The target is acylphosphatase, a small enzyme that hydrolyzes acyl phosphates. Its sequence is: MNEQQQTRLTATVTGTVQGVGFRYYTRKRALALGLSGIASNRADGSVLIVAEGADRAVHELASWLGSAAAPGRVNDVDGSYGAPTGEFTDFSTE

The binder is an antibody Fv, which starts as: VH: QVQLQQSAAELARPGASVKMSCKASGYKFNFRNMHWVKQRPGQGLEWIGYIFPWFGFTEYNQNFKDKTTLTADKSSSTAYMQLNSLTSEDSAVYYCARESTEEPEYYWGQGTLVTVSA VL: DIVLTQSPASLAVSLGQRATISCRASESVSEEERHFLNWFQQTPGQPPKLLIYGASGRASGVPARFSGSGSGTDFSLNIHPMEEDDTAMYFCQQIFDHPWTFGGGTKLEIK

Co-folded model of the target and the binder:
Amino acid sequence: MNEQQQTRLTATVTGTVQGVGFRYYTRKRALALGLSGIASNRADGSVLIVAEGADRAVHELASWLGSAAAPGRVNDVDGSYGAPTGEFTDFSTE
Amino acid sequence: QVQLQQSAAELARPGASVKMSCKASGYKFNFRNMHWVKQRPGQGLEWIGYIFPWFGFTEYNQNFKDKTTLTADKSSSTAYMQLNSLTSEDSAVYYCARESTEEPEYYWGQGTLVTVSA
Amino acid sequence: DIVLTQSPASLAVSLGQRATISCRASESVSEEERHFLNWFQQTPGQPPKLLIYGASGRASGVPARFSGSGSGTDFSLNIHPMEEDDTAMYFCQQIFDHPWTFGGGTKLEIK
């Protein structure tokens, strides 16, 4: 049985994160890491991130989301990891 | 109020290892990076690396990759740094630091002094 | 690694006058409109304190007499008017690329 080397991150990012380029720079970072997925503005002002790819790359993105390198002001990142679905072919924003 | 409480000063011999701690309170430890910084007496600051506690993901300054090991215990909200194969060049104050949720500041621990002497 | 060169290494300034500290990066630490350059103050026996983030933003609680400017490879920290409590070490930090690096520091004191 092969060890899984792919993973899926689902994260909700709260703070001043809409209208500050957060989705744009998240997509840019994710693509540089070879990840697929989506960054979505939510009605409550948060951003939902779903990212799939290599385990190390997903963990790098997760640590970046709440870092000083990300734009805006991040109050909290609440995330979980799971099995990838394979549903994404690119990294988009909405 | 974010607080980072570091462990007591260490006195060690060359070739030994030391492990210091940084206990965090006042924020959600698991999903925020904990950075480590070295400062030799009367000198500048060197970034060692960070740990993302949720999975123990780390990135190191290449200069410290073979010298240091960063770990975290999520249940106690404590980050650790181990220094291996100590030499006199490792004598320094070591800080843990975390970026503030109330942008933009780093919260710093009080520092742990490591003294390496024969 | 991105090298940050601060100048001067030490500076003495009379009360009420302007202190200017320079930080030059070996390569750009800016991308589009974002500048990944911070300034810290450190008094003896204390951990560093963030003064300026993103080249020009003042950290919470930092007096208006502290200001930062610059972009790309050239940045400066200005203190005006100089006050007695400003005697400290000052250093810049870049967070553009890993490893994150610091400038060598500038000792500022009252003339």

The site spans helical residues (Tyr24, Tyr25, Lys28 and a stretch from Arg56 to Leu65), a loop from Gly66 to Gly72, and strand residues, mainly from Arg73 to Tyr81. Antibody residues carry H: for heavy or L: for light and are numbered sequentially along each chain, while target residues have no prefix. Every structure and outcome here comes from computation, not from an assay. Each design is compared with the parent sequence, the best one up to that point.

Problem: H:Phe31 in CDR-H1 rests against Val77 and Gly79, and L:Glu31 in CDR-L1 forms a salt bridge with Lys28. What follows from mutating H:phenylalanine 31 to serine and L:glutamate 31 to aspartate?

Solution: The pair is predicted to be tolerated, with no gain, and the parent stays. The serine hydrogen-bonds to Asp76, and the aspartate to Tyr25. These bonds may offset the lost packing and salt bridge.

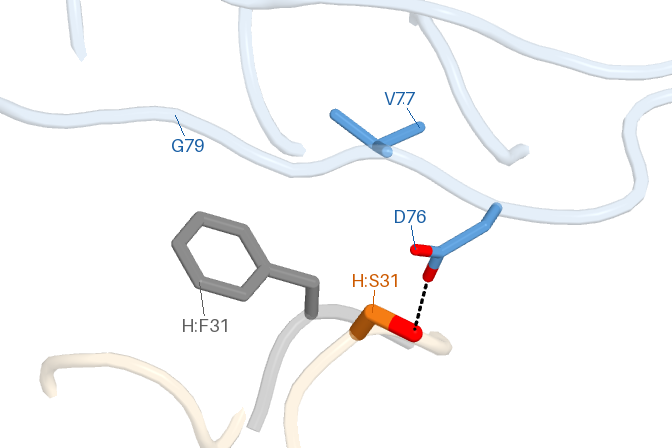
H:phenylalanine 31 to serine near Asp76, Val77 and Gly79, with the old side chain gray, the new one orange and target residues blue. The close-ups each come from a single predicted structure, whose polar contacts are dashed; the text follows the consensus of the predictions, so the two can differ.

Problem: H:Glu105 in CDR-H3 makes no lasting contact with the target. How does H:glutamate 105 to serine fare?

Solution: It is computed to be favorable and becomes the parent sequence. The serine makes no lasting contact either, but H:Thr101 gains a hydrogen bond to the Val74 backbone. That bond also appears in the previous design without benefit, so the contacts leave the gain unexplained.

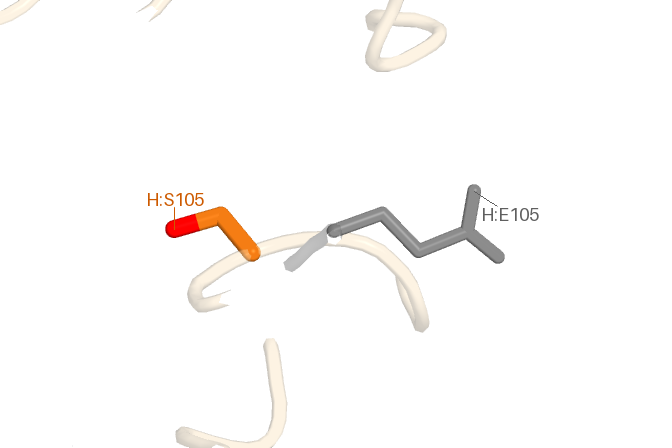
H:glutamate 105 to serine, with no target residue close enough to draw.

Problem: H:Glu99 in CDR-H3 lies against Ser67 and Ala68 and hydrogen-bonds to the Ala68 backbone. What does H:glutamate 99 to aspartate do?

Solution: The design scores about level with the parent and is set aside. Aspartate keeps the same contacts, suggesting that either length of acidic side chain fits.

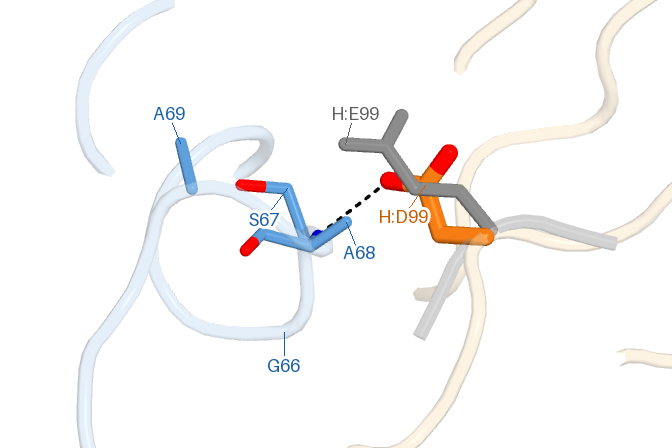
H:glutamate 99 to aspartate beside Gly66, Ser67, Ala68 and Ala69.

Problem: L:Ile95 in CDR-L3 touches Ala68. What is the effect of L:isoleucine 95 to tyrosine?

Solution: This mutation is predicted to be advantageous and is carried forward. Tyrosine meets the same alanine, and its broad ring may cover that small side chain more fully.

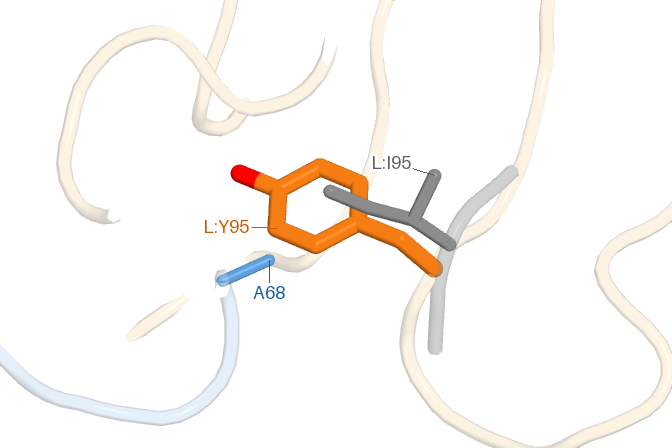
L:isoleucine 95 to tyrosine next to Ala68.

Problem: H:Phe57 in CDR-H2 leans on the helix at Arg56 and Glu60. How does H:phenylalanine 57 to tyrosine compare?

Solution: The change is computed to be neutral and is not kept. Tyrosine retains only the Glu60 contact, and H:Asn33 loses its bond to the Ser63 backbone. The added hydroxyl seems to offer nothing useful.

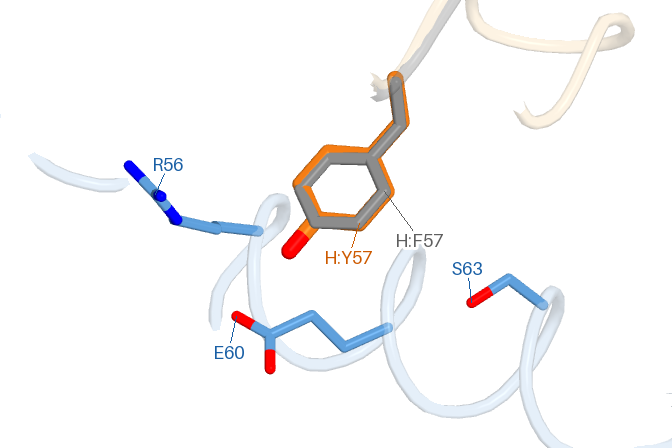
H:phenylalanine 57 to tyrosine with Arg56, Glu60 and Ser63.

Problem: H:Phe55 in CDR-H2 contacts His59 and Tyr81. L:Arg34 in CDR-L1 contacts Tyr25 and Pro71 and hydrogen-bonds to the backbone of Ala69 and Ala70. What happens with H:phenylalanine 55 to tryptophan plus L:arginine 34 to threonine?

Solution: The design scores far below the parent, and the complex can no longer be modelled reliably. Threonine may be too short to reach the loop, or tryptophan too bulky for its place, but their effects cannot be separated.

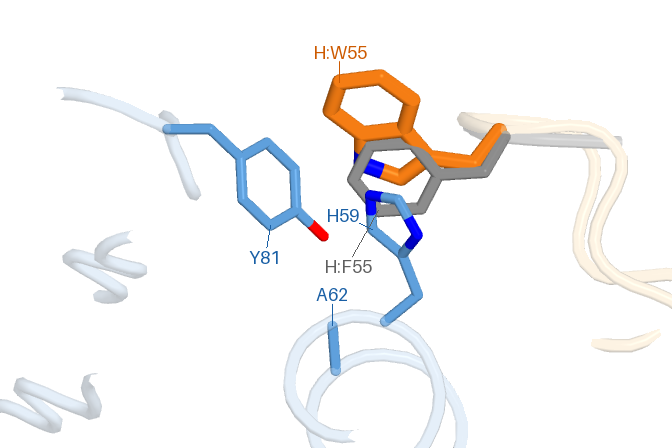
H:phenylalanine 55 to tryptophan with His59, Ala62 and Tyr81.

Problem: H:Pro104 in CDR-H3 sits against Ala68, while L:Phe36 in CDR-L1 grazes Ala68 and Ala69. What comes of H:proline 104 to leucine with L:phenylalanine 36 to glutamate?

Solution: Together they are predicted to be severely damaging. Leucine loses hold of the target, glutamate only brushes Ala69, and L:Arg34 loses its bond to Ala70. Removing proline's rigidity or placing a charge beside the alanines could each be responsible.

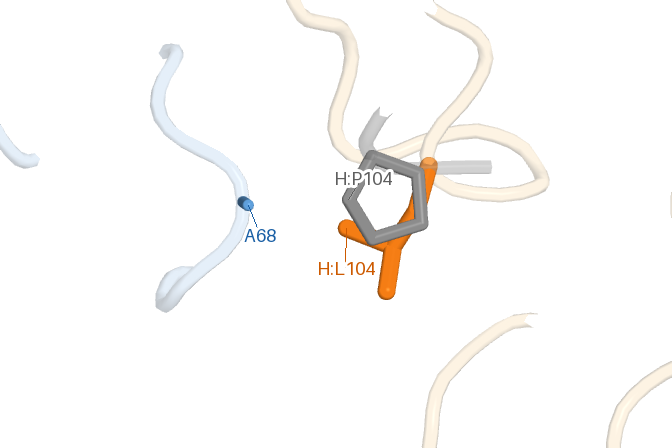
H:proline 104 to leucine near Ala68.

Problem: H:Thr101 in CDR-H3 nestles among Gly66, Ala70 and Val74 and hydrogen-bonds to the backbone of Gly72 and Val74. How does H:threonine 101 to aspartate perform?

Solution: It is computed to be strongly unfavorable. Aspartate only skims Arg73, Val74 and Asn75, and new bonds from H:Tyr50 and H:Glu102 do not compensate. This niche probably needs a compact, neutral residue that can donate a hydrogen bond, which a carboxylate cannot do.

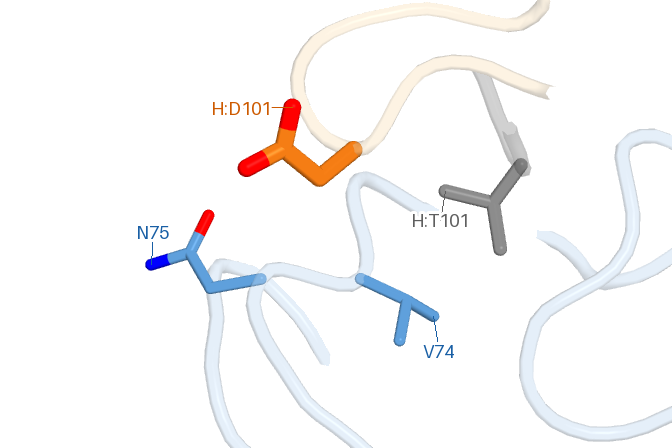
H:threonine 101 to aspartate near Val74 and Asn75, with the old binder laid onto the new pose.

Problem: H:Arg32 in CDR-H1 hydrogen-bonds to the backbone of Val74 and Asn75. Where does H:arginine 32 to leucine land?

Solution: It scores below the parent. Leucine touches Gly66 but makes neither bond, and H:Thr101 loses its bond to Gly72. The exposed backbone here apparently prefers a polar partner to a hydrocarbon.

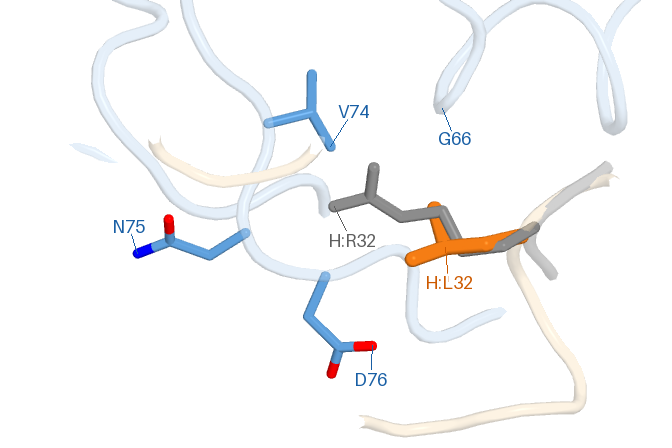
H:arginine 32 to leucine with Gly66, Val74, Asn75 and Asp76.

Problem: H:Phe57 still lies along Arg56 and Glu60. What about H:phenylalanine 57 to tryptophan?

Solution: The mutation is predicted to be damaging. Tryptophan keeps both contacts, while H:Pro104 loses Ala68 and the light chain picks up contacts with Tyr24 and Ala69. Since tyrosine is tolerated, the larger double ring may be nudging the antibody into a poorer fit.

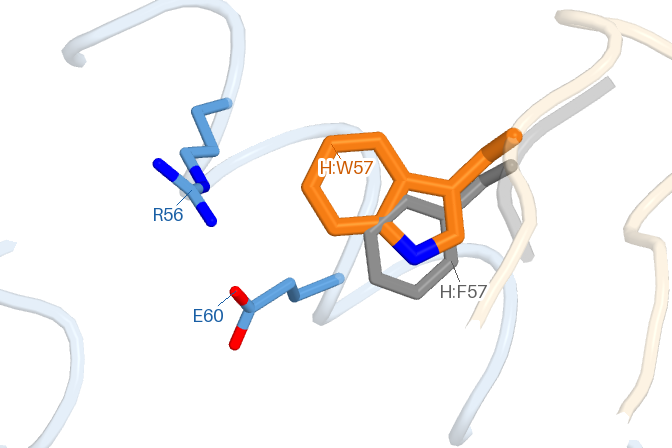
H:phenylalanine 57 to tryptophan beside Arg56 and Glu60.

Problem: H:Phe52 in CDR-H2 covers Ala62 and Ser63. What results from H:phenylalanine 52 to asparagine?

Solution: The design scores above the parent and replaces it. Asparagine hydrogen-bonds to Ser63, H:Tyr50 settles against that serine, and H:Phe31 shifts from Gly79 toward Gly66 and Asp76. A small amide plausibly suits the serine better and leaves its neighbors more room.

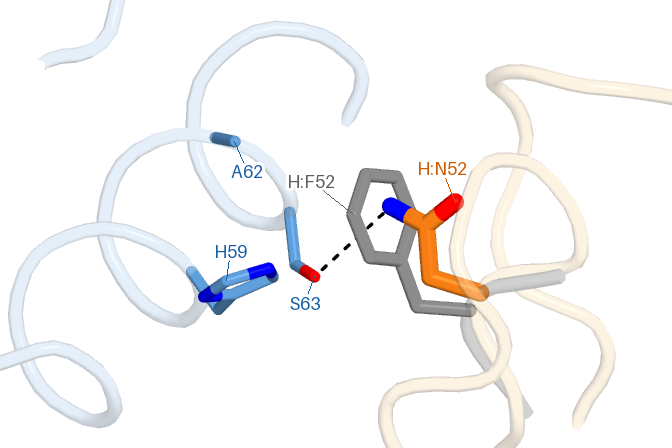
H:phenylalanine 52 to asparagine with His59, Ala62 and Ser63.

Problem: H:Trp54 in CDR-H2 spans Leu9, Ala62, Val77 and Gly79, and H:Glu99 rests against Ser67 and Ala68. What is the outcome of H:tryptophan 54 to lysine with H:glutamate 99 to aspartate?

Solution: The pair is computed to be favorable, and both mutations enter the parent sequence. Lysine lies along Asp78 and Gly79, H:Phe55 takes over Val77 and Gly79, and the aspartate bonds to the Ala68 backbone, although H:Asn52 loses its bond to Ser63. A positive charge near Asp78 may help. The aspartate alone was neutral in an earlier parent, which points toward lysine without isolating it.

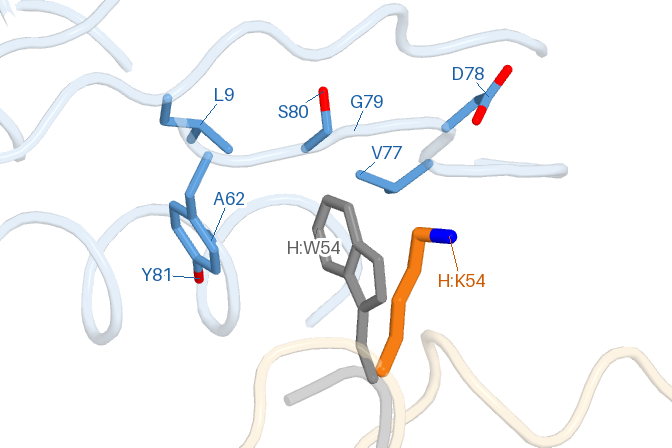
H:tryptophan 54 to lysine with Leu9, Ala62 and the strand from Val77 to Tyr81.

Problem: L:Arg34 still touches Tyr25 and Pro71 and bonds to the backbone of Ala69 and Ala70. What does L:arginine 34 to serine bring?

Solution: It is computed to be unfavorable. Serine keeps only a faint contact with Tyr25, which L:Glu31 also stops touching. Arginine's reach and hydrogen-bond donors seem to be what link this helix and loop.

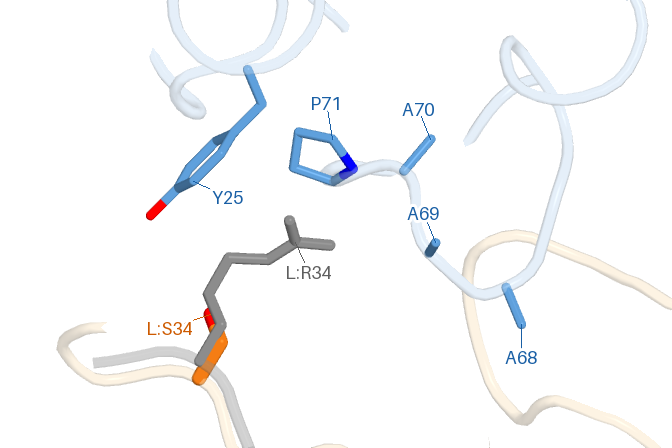
L:arginine 34 to serine with Tyr25 and the loop from Ala68 to Pro71.

Problem: H:Pro104 remains against Ala68. How does H:proline 104 to threonine turn out?

Solution: This design scores below the parent. Like leucine earlier, threonine fails to stay in contact, and H:Thr101 loses its bond to Gly72. Proline may hold CDR-H3 in the shape that fits the target loop.

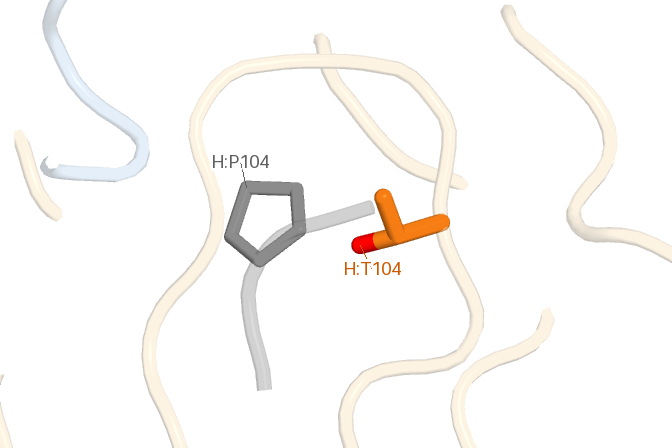
H:proline 104 to threonine, with the old binder laid onto the new pose and no target residue close enough to draw.

Problem: H:Phe31 now lies along Asn75, Asp76 and Val77, and L:Arg34 bridges Tyr25 and the loop from Ala69 to Pro71. What follows from H:phenylalanine 31 to tyrosine with L:arginine 34 to tyrosine?

Solution: The combination is predicted to be highly damaging, leaving no trustworthy binding arrangement. Losing the arginine is a likely contributor, since every design that replaces it falls, but H:Tyr31 may share the blame.

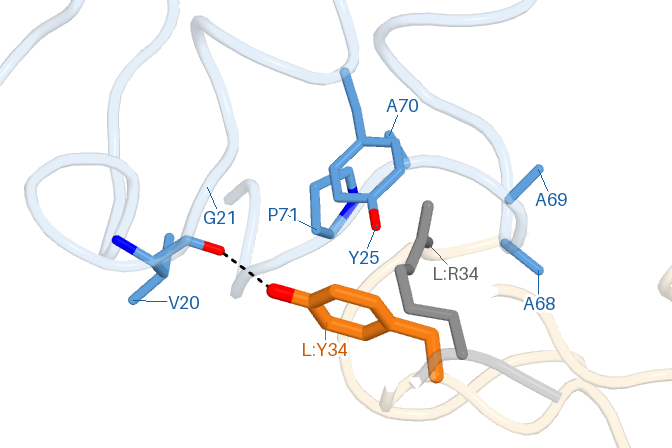
L:arginine 34 to tyrosine with Val20, Gly21, Tyr25 and the loop from Ala68 to Pro71.

Problem: H:Thr58 in CDR-H2 just brushes Arg56. What is the effect of H:threonine 58 to glutamine?

Solution: It is predicted to be tolerated, and the parent is unchanged. Glutamine is equally peripheral, which probably explains the indifference, even though the H:Phe55 backbone gains a bond to Tyr81.

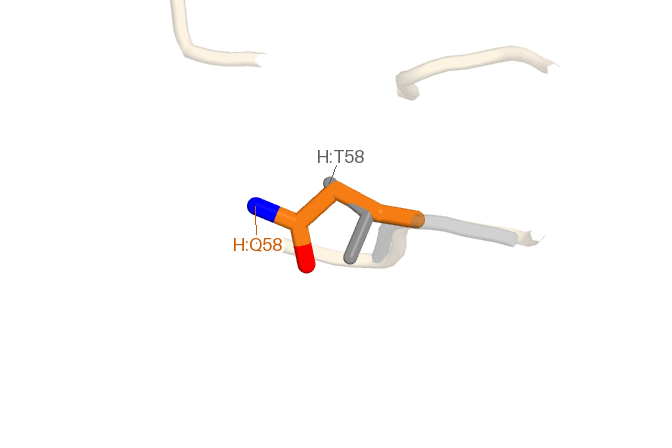
H:threonine 58 to glutamine, with no target residue close enough to draw.

Problem: H:Asp99 contacts Ser67 and Ala68 and bonds to the Ala68 backbone. How does H:aspartate 99 to asparagine compare?

Solution: It scores far below the parent. Asparagine merely skims the loop, H:Ser100 loses its backbone bond with Ala68, and H:Lys54 leaves Asp78 and Gly79. Because glutamate and aspartate both serve, the carboxylate seems essential, perhaps as a stronger hydrogen-bond acceptor.

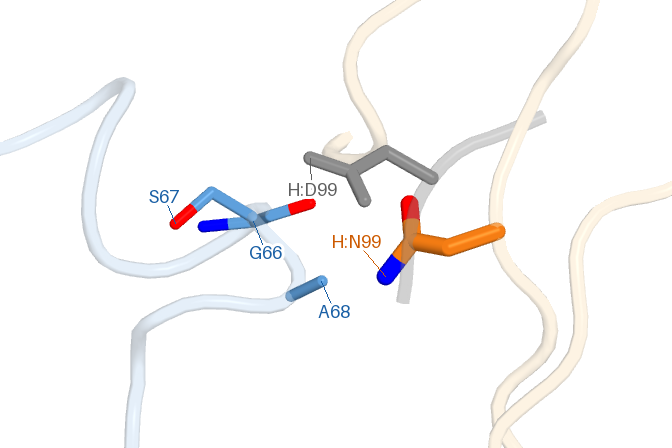
H:aspartate 99 to asparagine beside Gly66, Ser67 and Ala68.

Problem: H:Thr101 still sits among Gly66, Ala70 and Val74, bonded to the backbone of Gly72 and Val74. What happens with H:threonine 101 to methionine?

Solution: The mutation is computed to be unfavorable. Methionine contacts Ala68 instead and makes neither bond, and H:Ser100 loses its bond with Ala68. Taken with the aspartate result, this suggests that threonine's small size and hydroxyl both matter.

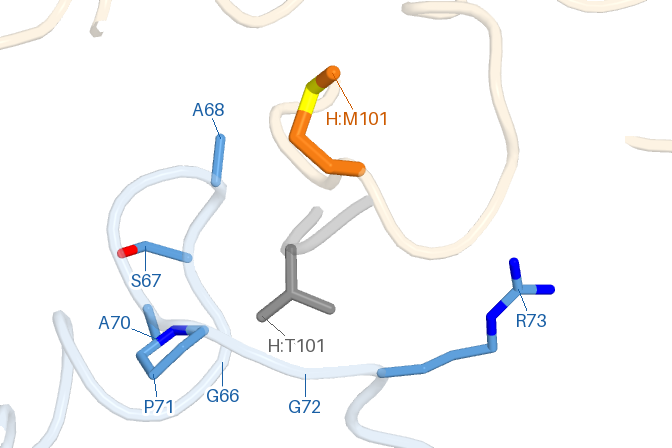
H:threonine 101 to methionine with Gly66, Ser67, Ala68 and Ala70 to Arg73.

The best design carries H:phenylalanine 52 to asparagine, H:tryptophan 54 to lysine, H:glutamate 99 to aspartate, H:glutamate 105 to serine and L:isoleucine 95 to tyrosine. It scores far above the start, with a confidently predicted interface. Its sequence is: VH: QVQLQQSAAELARPGASVKMSCKASGYKFNFRNMHWVKQRPGQGLEWIGYINPKFGFTEYNQNFKDKTTLTADKSSSTAYMQLNSLTSEDSAVYYCARDSTEEPSYYWGQGTLVTVSA VL: DIVLTQSPASLAVSLGQRATISCRASESVSEEERHFLNWFQQTPGQPPKLLIYGASGRASGVPARFSGSGSGTDFSLNIHPMEEDDTAMYFCQQYFDHPWTFGGGTKLEIK

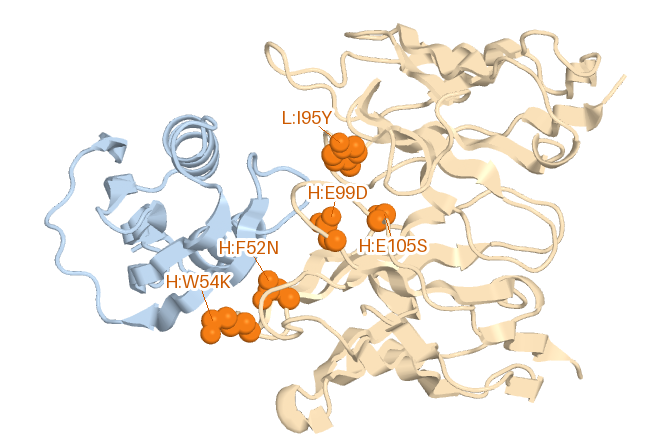
The whole final complex, with the target pale blue, the binder pale orange and the side chains that differ from the start as orange spheres.

The predictions favor a binder that grips the exposed backbone from Gly66 to Val74. That calls for a carboxylate at H:99, threonine at H:101, and arginines at H:32 and L:34, with H:Pro104 and L:Tyr95 against Ala68. On the neighboring helix and strand, they favor a small amide at H:52 near Ser63, phenylalanine or tyrosine at H:57, and probably lysine at H:54 near Asp78, leaving H:Phe55 to cover Val77 and Tyr81. At the periphery, serine is preferred to glutamate at H:105, while H:58 accepts threonine or glutamine. The changes to avoid are replacing either arginine or the proline, neutralizing H:99, putting an acid or a long hydrophobic chain at H:101, and enlarging H:57 to tryptophan.